Designing an antibody Fv against a SAM domain-containing protein from Protostomia

Target sequence: MHVAPAAARCAEPSQWSIEEVVQHISDTDTGLGAYLDLFRRHEIDGKAFLLLNSEMMMKYMGLKLGPVLKLCNIIEKLRARLK

Starting Fv, with VH and VL each numbered sequentially: VH: EVQLVQSGPEVKKPGASIKVSCRASGYTFTDAVITWVRQAPGQGLEWMGWINPYTRVINSAQKFQGRVTMTTDTSTSTAYMEVRSLRSDDTAVYYCARAEFKARTGELEEYWGQGTLVTVSS VL: DIVMTQSPLSLPVTLGQPASISCRSSRGLDDLLGDISLNWFQQRPGQSPRRLIHNVSTRDSGVPDRFSGSGSRTDFTLKISRVEAEDVGVYYCMQSTHSPYTFGQGTKVEIK

Co-folded model of the target and the binder:
């Protein structure tokens, strides 16, 4: 008996749960693992994630420039999907 | 209700230090950044820096690095800003402000303390 | 440091009429995403500052919709569609894209 695969992540990034955001970050760049709990702590769901800019990530989430650059690339690509 | 209550006005001589306190209430202290801004009499606003009480990350203007220390005490929900080696041009009202990103609504919220007048005179 | 230049520095207005304040930065304010962290603050007489607008055009919570922000690159505008008596005060633009964050000189709005 095969275990059913995990449910696919919602196609619309703006509708992602907090854990779907976290999973996407983790899948995209394993070097960001140390920061995943900040996204949970700040309750960053898909809608909120698409609203983040570099100031917000550095100031409100306390991220350093390196992680911010990586996250900006991820967010830019997700925003491009929304057309 | 969110409140930021700052320590009272002070008069200092050049070369002294001042530590301004900013006591927060009405929210979870570690959920919001504390920003410090000053305003010389009759002048505009000058950003000094902010501190994130959860991560302890600080971003401050380079002109203040070396003379200004920003700290927090989570047990008393209080932020502190200390200016050492005071000069007459440090005379200003010093404000703390709380800033928070509300992920649920996507809004930024900001509340200000009442200000602390620090007068530096010979 | 990025210089923020406001115009006019003094703005007498008639109650119920619109007001417009200009702010120019000495360089582009785009971040890594192309977003702009340009803010507007109000300081009523004898009071602490209050942020009205962030990210060029987004009103802070509780700010009346008669306040609007616009602009891009280096040129930004705050508009008050119908000035009320409570809108008297000094208005500052502030960029928070690049450290150190910098304010404009302020624009004093007063009822004529």
């Amino acid at each position: 008996m095969h275990v059913a695969p995990a449910a696919a992540r919602c196609a619309e990034p703006s509708q992602w749960s907090i854990e779907e955001v976290v999973q996407h970050i983790s899948d995209t760049d394993t070097g960001l693992g140390a920061y995943l709990d900040l996204f949970r702590r700040h309750e960053i769901d898909g809608k909120a994630f698409l609203l983040l800019n570099s100031e917000m990530m550095m100031k409100y989430m306390g991220l350093k420039l390196g992680p911010v650059l990586k996250l900006c690339n991820i967010i830019e690509k997700l925003r491009a999907r929304l057309k | 209700e969110v409140q930021l209550v700052q320590s009272g006005p002070e008069v200092k001589k050049p070369g002294a230090s001042i530590k301004v306190s900013c006591r927060a209430s009405g929210y979870t202290f570690t959920d919001a950044v504390i920003t410090w801004v000053r305003q010389a009499p009759g002048q505009g606003l000058e950003w000094m820096g902010w501190i994130n009480p959860y991560t302890r990350v600080i971003n401050s203007a380079q002109k203040f690095q070396g003379r200004v220390t920003m700290t927090t005490d989570t047990s008393t929900s209080t932020a502190y800003m200390e200016v050492r080696s005071l000069r007459s041009d440090d005379t200003a009202v010093y404000y703390c402000a709380r800033a928070e990103f509300k992920a649920r609504t996507g809004e930024l919220e900001e509340y200000w303390g009442q200000g602390t007048l620090v007068t530096v005179s010979s | 440091d990025i210089v923020m230049t406001q115009s006019p520095l003094s703005l007498p207005v008639t109650l119920g009429q619109p007001a417009s304040i200009s702010c120019r930065s000495s360089r582009g304010l785009d971040d890594l995403l192309g977003d702009i962290s340009l803010n507007w603050f109000q300081q009523r007489p004898g009071q602490s500052p209050r942020r009205l607008i962030h990210n060029v055009s987004t009103r802070d919570s509780g700010v009346p919709d008669r306040f609007s922000g616009s602009g891009s690159r280096t040129d930004f505008t705050l508009k008050i569609s119908r000035v009320e008596a409570e809108d008297v005060g000094v208005y500052y633009c502030m960029q928070s894209t690049h450290s150190p964050y910098t304010f404009g000189q302020g624009t004093k709005v007063e009822i004529k």

All structures and binding effects described here are computed by a model, and none is an experimental measurement.

The first step is VL Asp31Gln, in CDR-L1, and predicted affinity falls sharply. Aspartate hydrogen bonds to the backbone and side chain of target Ser54. With the longer, neutral glutamine the complex cannot be placed reliably, so a short carboxylate may suit this site better. The parent sequence stays as it is.

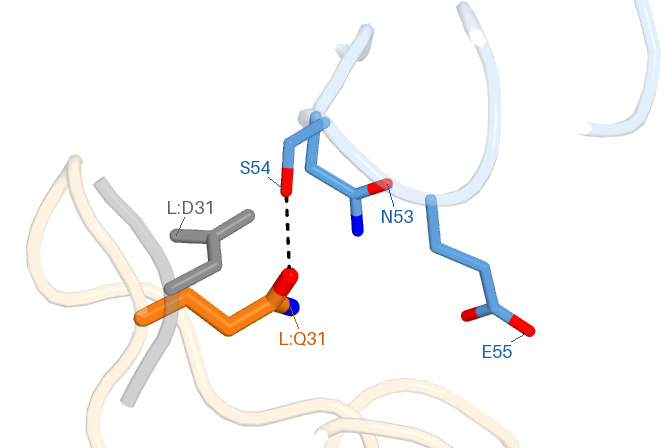
VL Asp31Gln near target Asn53, Ser54 and Glu55, with the old side chain gray, the new one orange and target residues blue. Here and below, any dashes link polar atoms that lie close in one sampled model; a bond that most other predictions lack is treated as absent in the text.

With VH Gly106Leu, in CDR-H3, computed binding goes up. Glycine only grazes target Leu51, whereas leucine lies against Lys47, Ala48 and Leu51 on a target helix. Covering this largely nonpolar patch probably outweighs the contact that VH Phe101 loses with target Leu52. This variant becomes the parent sequence.

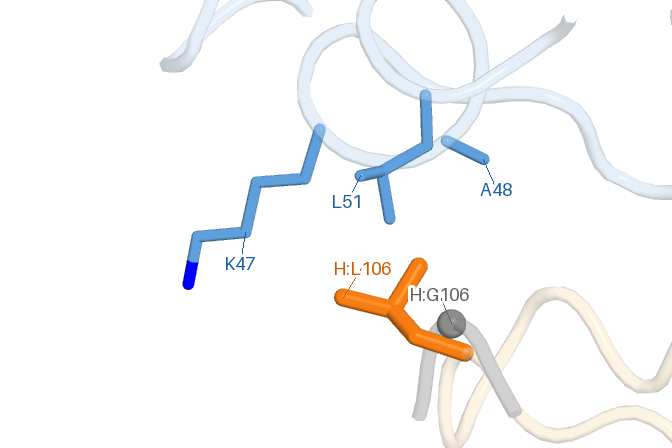
VH Gly106Leu beside target Lys47, Ala48 and Leu51.

VH Leu106Gly + VL Asp31Asn is a much poorer predicted binder and is dropped. No dependable pose emerges. The first change removes the new leucine, but that only restores the starting sequence, which does dock. This points to asparagine, similar in size to aspartate but uncharged, as an inadequate partner for target Ser54.

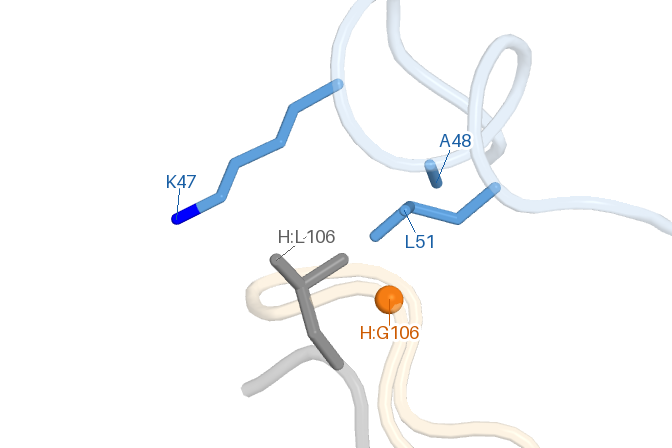
VH Leu106Gly beside target Lys47, Ala48 and Leu51.

VL Asp31Gln, now in the presence of VH Leu106, comes out far behind in the prediction. Glutamine still hydrogen bonds to the side chain of target Ser54 but no longer to its backbone, and VH Asn52 loses its bond to the backbone of target Lys59. The extra length seems to fit poorly here, and aspartate stays.

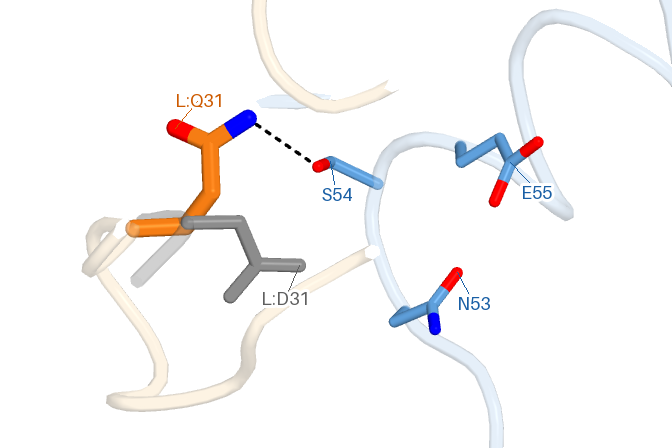
VL Asp31Gln with target Asn53, Ser54 and Glu55.

On making VH Arg104Ser in CDR-H3, predicted affinity decreases. Arginine rests against Glu43 in a target loop, while serine makes no lasting contact. Reach and a positive charge beside this acidic residue are the likely advantages of arginine, which is retained.

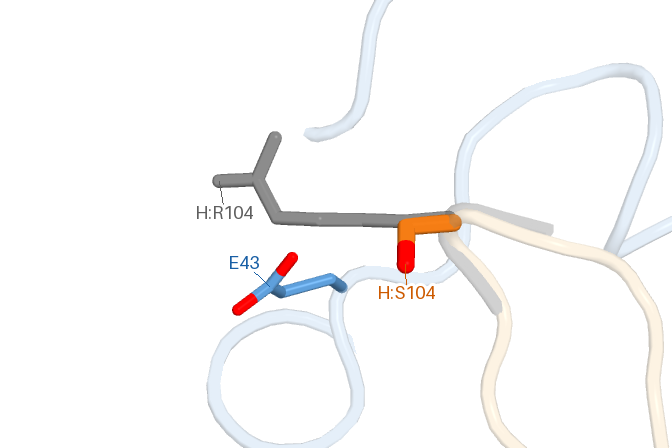
VH Arg104Ser next to target Glu43.

The next step is VH Thr55Ile, in CDR-H2, and computed binding goes down steeply. Threonine sits against Gly62 in a target loop. Isoleucine only brushes Leu38, Met61 and Gly62, and VH Phe101 loses target Ile44. The larger, nonpolar side chain may keep the loop from settling closely, and it is not kept.

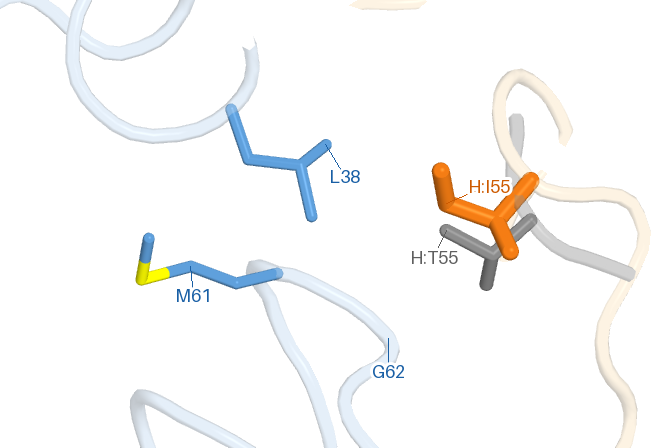
VH Thr55Ile among target Leu38, Met61 and Gly62.

VH Ala99Glu + VH Glu107Asp + VL Asp31Gln + VL Leu33Ile comes out ahead in the prediction. In CDR-H3, Glu99 keeps alanine's contact with target Tyr60 and adds a salt bridge to Lys59, while position 107 has no persistent contact before or after. CDR-L1 rearranges: Gln31 leaves target Ser54, VL Asp35 takes over the hydrogen bonds there, and Ile33 moves to Ser54 from the surface around target Cys72, Ile75 and Glu76. The salt bridge is a plausible source of the gain, and Asp35 may explain why glutamine is now tolerated, but no change is isolated. All four enter the parent sequence.

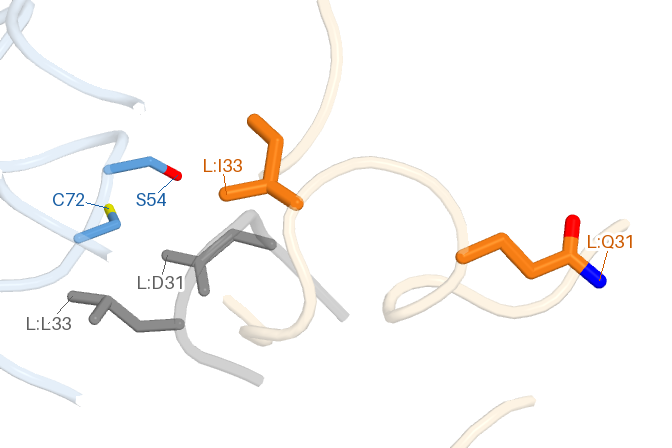
VL Leu33Ile and VL Asp31Gln with target Ser54 and Cys72, the old binder laid onto the new pose.

With VL Ser37Leu, in CDR-L1, predicted affinity falls. Serine hydrogen bonds to target Asn53 and Glu55. Leucine touches Glu55 but has no hydroxyl to offer, and VL Asn55 also loses its bond to Asn53. This polar patch appears to prefer the small serine, which stays.

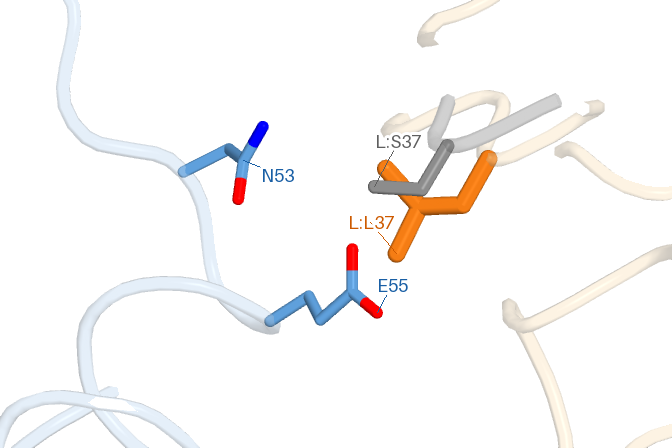
VL Ser37Leu beside target Asn53 and Glu55.

VH Trp50Glu, in CDR-H2, gives a far poorer predicted binder and is set aside. Tryptophan lies against target Met58 and Lys59, and with glutamate the model finds no trustworthy pose. A possible charge pair with the lysine seems no substitute for a broad ring covering the nonpolar parts of these residues.

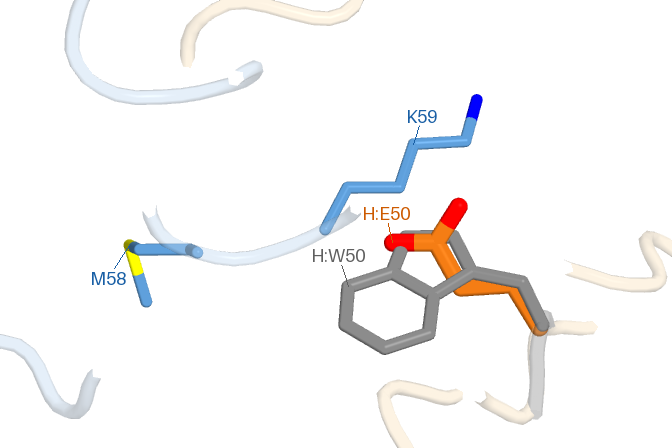
VH Trp50Glu at target Met58 and Lys59, the variant laid onto the parent's pose.

For VH Tyr54Asn + VH Leu106Asn + VL Ile33Leu + VL Asp35Lys, predicted affinity decreases greatly. Asn54 still touches target Arg41 but lacks tyrosine's hydrogen bond to it, and Asn106 gives up most of the Lys47, Ala48 and Leu51 patch. Leu33 returns to the target helix bearing Cys72 and Arg79, while Lys35 trades the Ser54 hydrogen bonds for one from its own backbone to Asn53. VH Phe101 also loses target Ile44 and Ala48. Lost nonpolar contact and the charge reversal could both contribute, and none of the changes is carried forward.

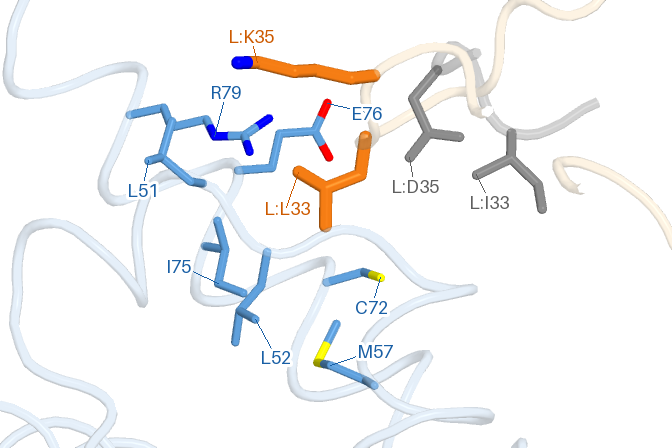
VL Ile33Leu and VL Asp35Lys with target Leu51, Leu52, Met57, Cys72, Ile75, Glu76 and Arg79, the old binder laid onto the new pose.

VL Ser37Tyr comes out well behind in the prediction. In place of serine's bonds, tyrosine hydrogen bonds to target Ser54 and to the backbone of Ser54 and Glu55. However, VL Asn55 loses target Asn53, and VH Phe101 loses Ile44 and Ala48. As with leucine, added bulk may disturb the surrounding fit, here despite new local bonds. Serine remains.

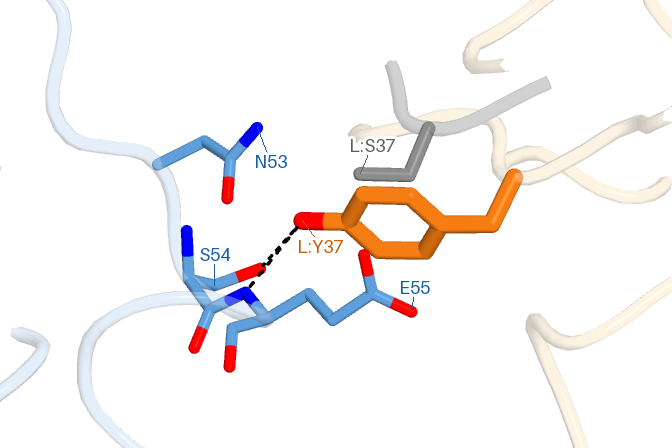
VL Ser37Tyr with target Asn53, Ser54 and Glu55.

With VH Asp31Leu, in CDR-H1, predicted affinity rises. A salt bridge to target Arg41 gives way to leucine lying against that arginine. VH Thr30 regains a hydrogen bond to Arg41, VH Tyr54 regains target Leu38, and VH Asn52 meets Gly62, although VL Asp35 lets go of Ser54 and VH Glu99 of Tyr60. An exposed salt bridge can be worth little in water, and the closer fit nearby probably matters more. Leu31 joins the parent sequence.

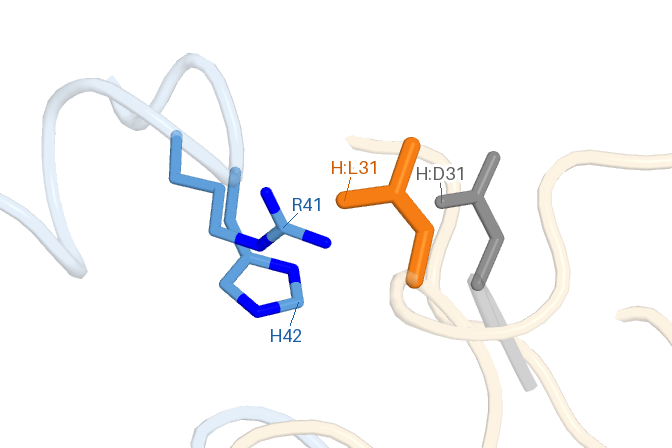
VH Asp31Leu beside target Arg41 and His42.

VH Val57Thr + VL Gln31Asp is a better predicted binder and becomes the parent sequence. In CDR-H2, valine's contact with target Lys64 fades to a glancing one with threonine. Asp31 exchanges glutamine's hydrogen bond to target Asn53 for bonds to the backbone and side chain of Ser54, and VL Asp35 forms a salt bridge with target Arg79. The earlier steps suggest that aspartate is responsible, though the two changes are not separated.

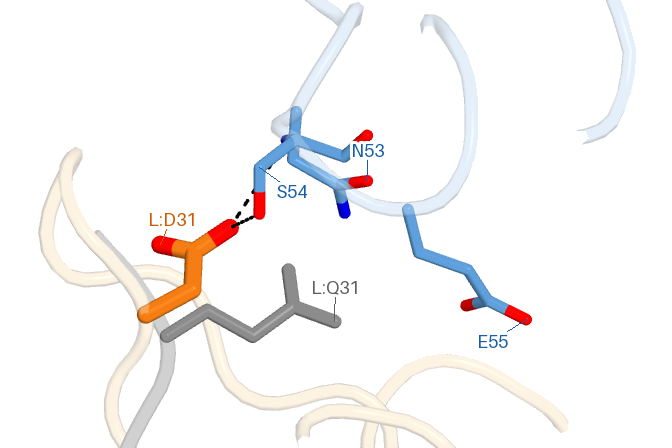
VL Gln31Asp with target Asn53, Ser54 and Glu55.

After VH Asn52Tyr + VH Thr57Tyr + VL Ile33Gln + VL Asp35Ser, computed binding goes down a long way. The tyrosines add contact around target Gly62, but Asn52's hydrogen bonds to the backbone of Lys59 and Tyr60 vanish, as do those of VH Thr30 to Arg41. Ile33, which in the parent now spans target Asn53, Cys72, Ile75, Glu76 and Arg79, becomes a glutamine touching only Cys72. Ser35 bonds to Asn53 but cannot keep the Arg79 salt bridge. The added surface apparently fails to offset these losses, and the set is discarded.

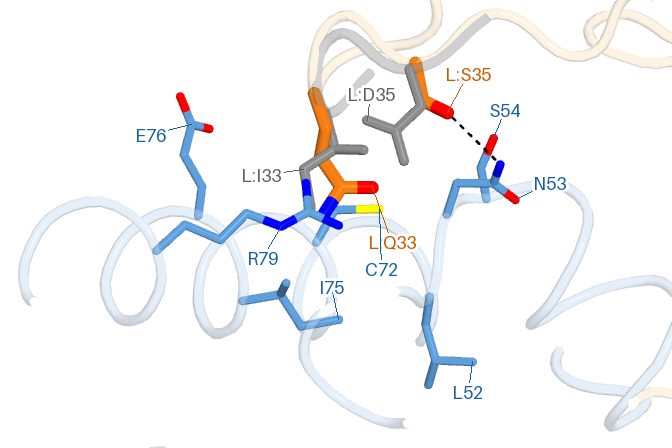
VL Ile33Gln and VL Asp35Ser with target Leu52, Asn53, Ser54, Cys72, Ile75, Glu76 and Arg79.

VH Leu31Glu + VH Trp50Asp + VH Glu99Phe + VH Phe101Val lands far behind in the prediction and is not adopted. The binding pose is too uncertain to read. The changes replace the leucine at target Arg41, the ring over Met58, the salt bridge to Lys59, and the phenylalanine lying among Ile44, Ala48, Leu51, Leu52, Met56 and Tyr60. An acid at position 50 was already costly alone, so this step says little about the other three.

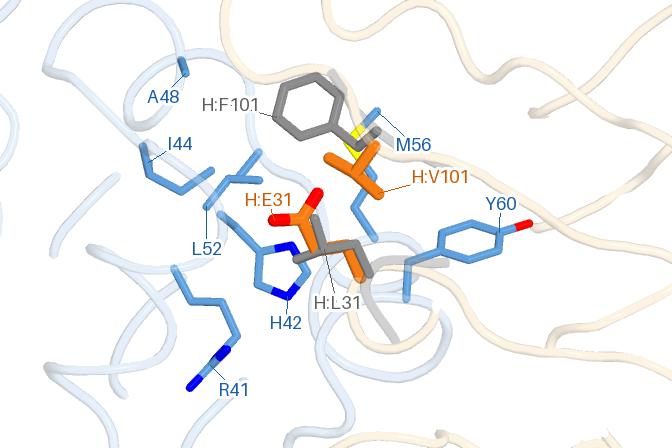
VH Phe101Val and VH Leu31Glu with target Arg41, His42, Ile44, Ala48, Leu52, Met56 and Tyr60.

With VH Leu108Gly, in CDR-H3, predicted affinity falls substantially. Leucine's contact with target Tyr60 disappears, and VH Arg104 loses Glu43. Glycine probably both uncovers the aromatic ring and loosens the loop, so leucine is kept.

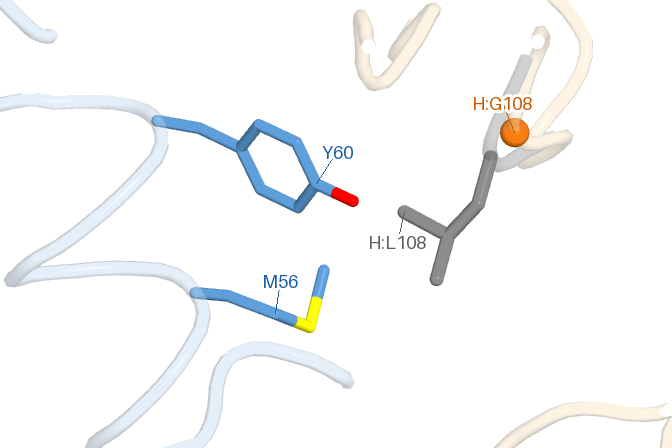
VH Leu108Gly near target Met56 and Tyr60.

VL Ile33Leu leaves computed binding about level. Either side chain contacts target Asn53, Cys72, Ile75, Glu76 and Arg79, suggesting that nonpolar bulk matters more here than the branching pattern. The parent sequence keeps isoleucine.

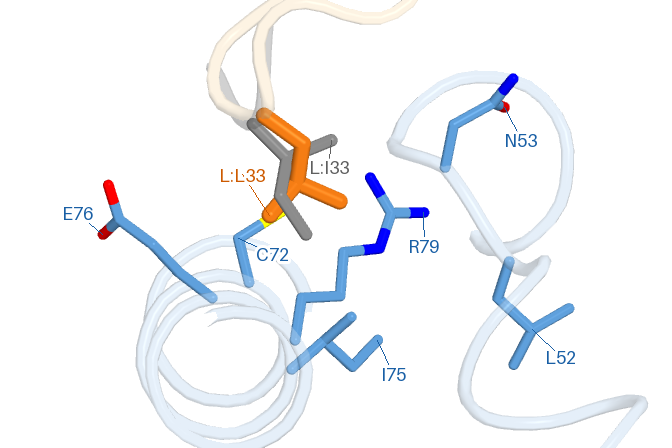
VL Ile33Leu with target Leu52, Asn53, Cys72, Ile75, Glu76 and Arg79.

For VH Tyr54Asn + VH Leu108Ala, predicted affinity decreases. Asn54 keeps target Arg41 but loses Leu38, Ala108 hardly reaches Tyr60, and the backbone of VH Thr30 no longer bonds to Arg41. Both smaller side chains cover less of the target, and either could account for the decline. Neither is kept.

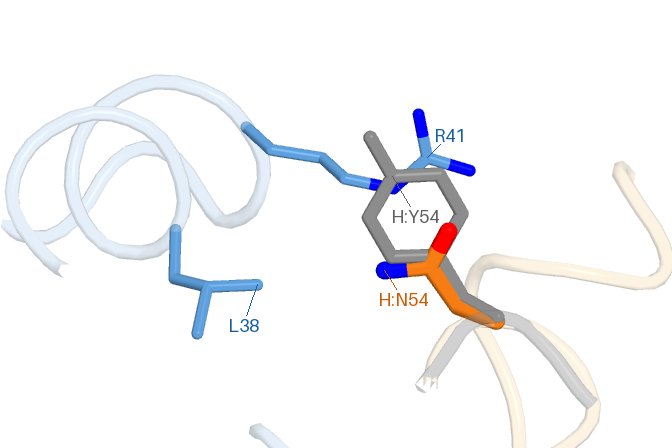
VH Tyr54Asn beside target Leu38 and Arg41.

The best design overall is the parent sequence left by the VH Val57Thr + VL Gln31Asp step. It differs from the start by VH Asp31Leu + VH Val57Thr + VH Ala99Glu + VH Gly106Leu + VH Glu107Asp + VL Leu33Ile, and is a far better predicted binder, with a confidently modelled interface.

Final Fv: VH: EVQLVQSGPEVKKPGASIKVSCRASGYTFTLAVITWVRQAPGQGLEWMGWINPYTRTINSAQKFQGRVTMTTDTSTSTAYMEVRSLRSDDTAVYYCAREEFKARTLDLEEYWGQGTLVTVSS VL: DIVMTQSPLSLPVTLGQPASISCRSSRGLDDLIGDISLNWFQQRPGQSPRRLIHNVSTRDSGVPDRFSGSGSRTDFTLKISRVEAEDVGVYYCMQSTHSPYTFGQGTKVEIK

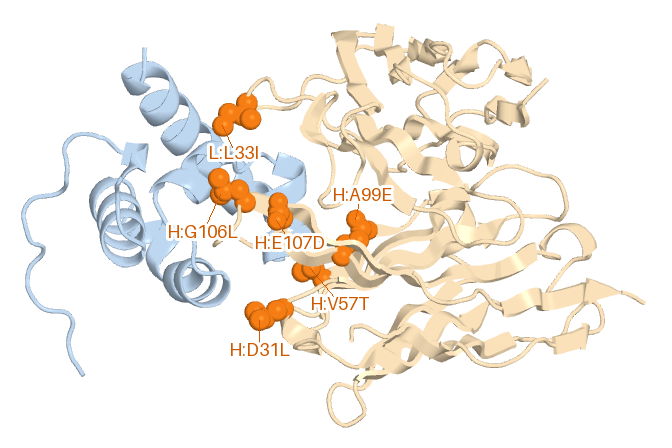
The whole final complex, with the target pale blue, the binder pale orange and the side chains that differ from the start as orange spheres.

For this target, the predictions favor broad nonpolar coverage from VH: Trp50 over target Met58 and Lys59, Phe101 across the patch from Ile44 to Tyr60, Leu106 at Lys47, Ala48 and Leu51, and Leu108 against Tyr60. Target Arg41 is better served by VH Leu31 than by aspartate, alongside VH Thr30 and Tyr54. Around the target's Lys59 to Gly62 stretch, compact polar residues at VH 52 and 55 are favored.

From VL, the predictions favor Asp31 at target Ser54, a small hydroxyl at position 37 for Glu55, and isoleucine or leucine at 33 against the Cys72 helix. The best design also pairs VH Arg104 with target Glu43, VH Glu99 with Lys59 and VL Asp35 with Arg79, though only the arginine is tested alone. The changes to avoid are an acid at VH 50, shrinking VH 104, 106 or 108, added bulk at VH 55 or VL 37, and, in most settings tried, an amide at VL 31.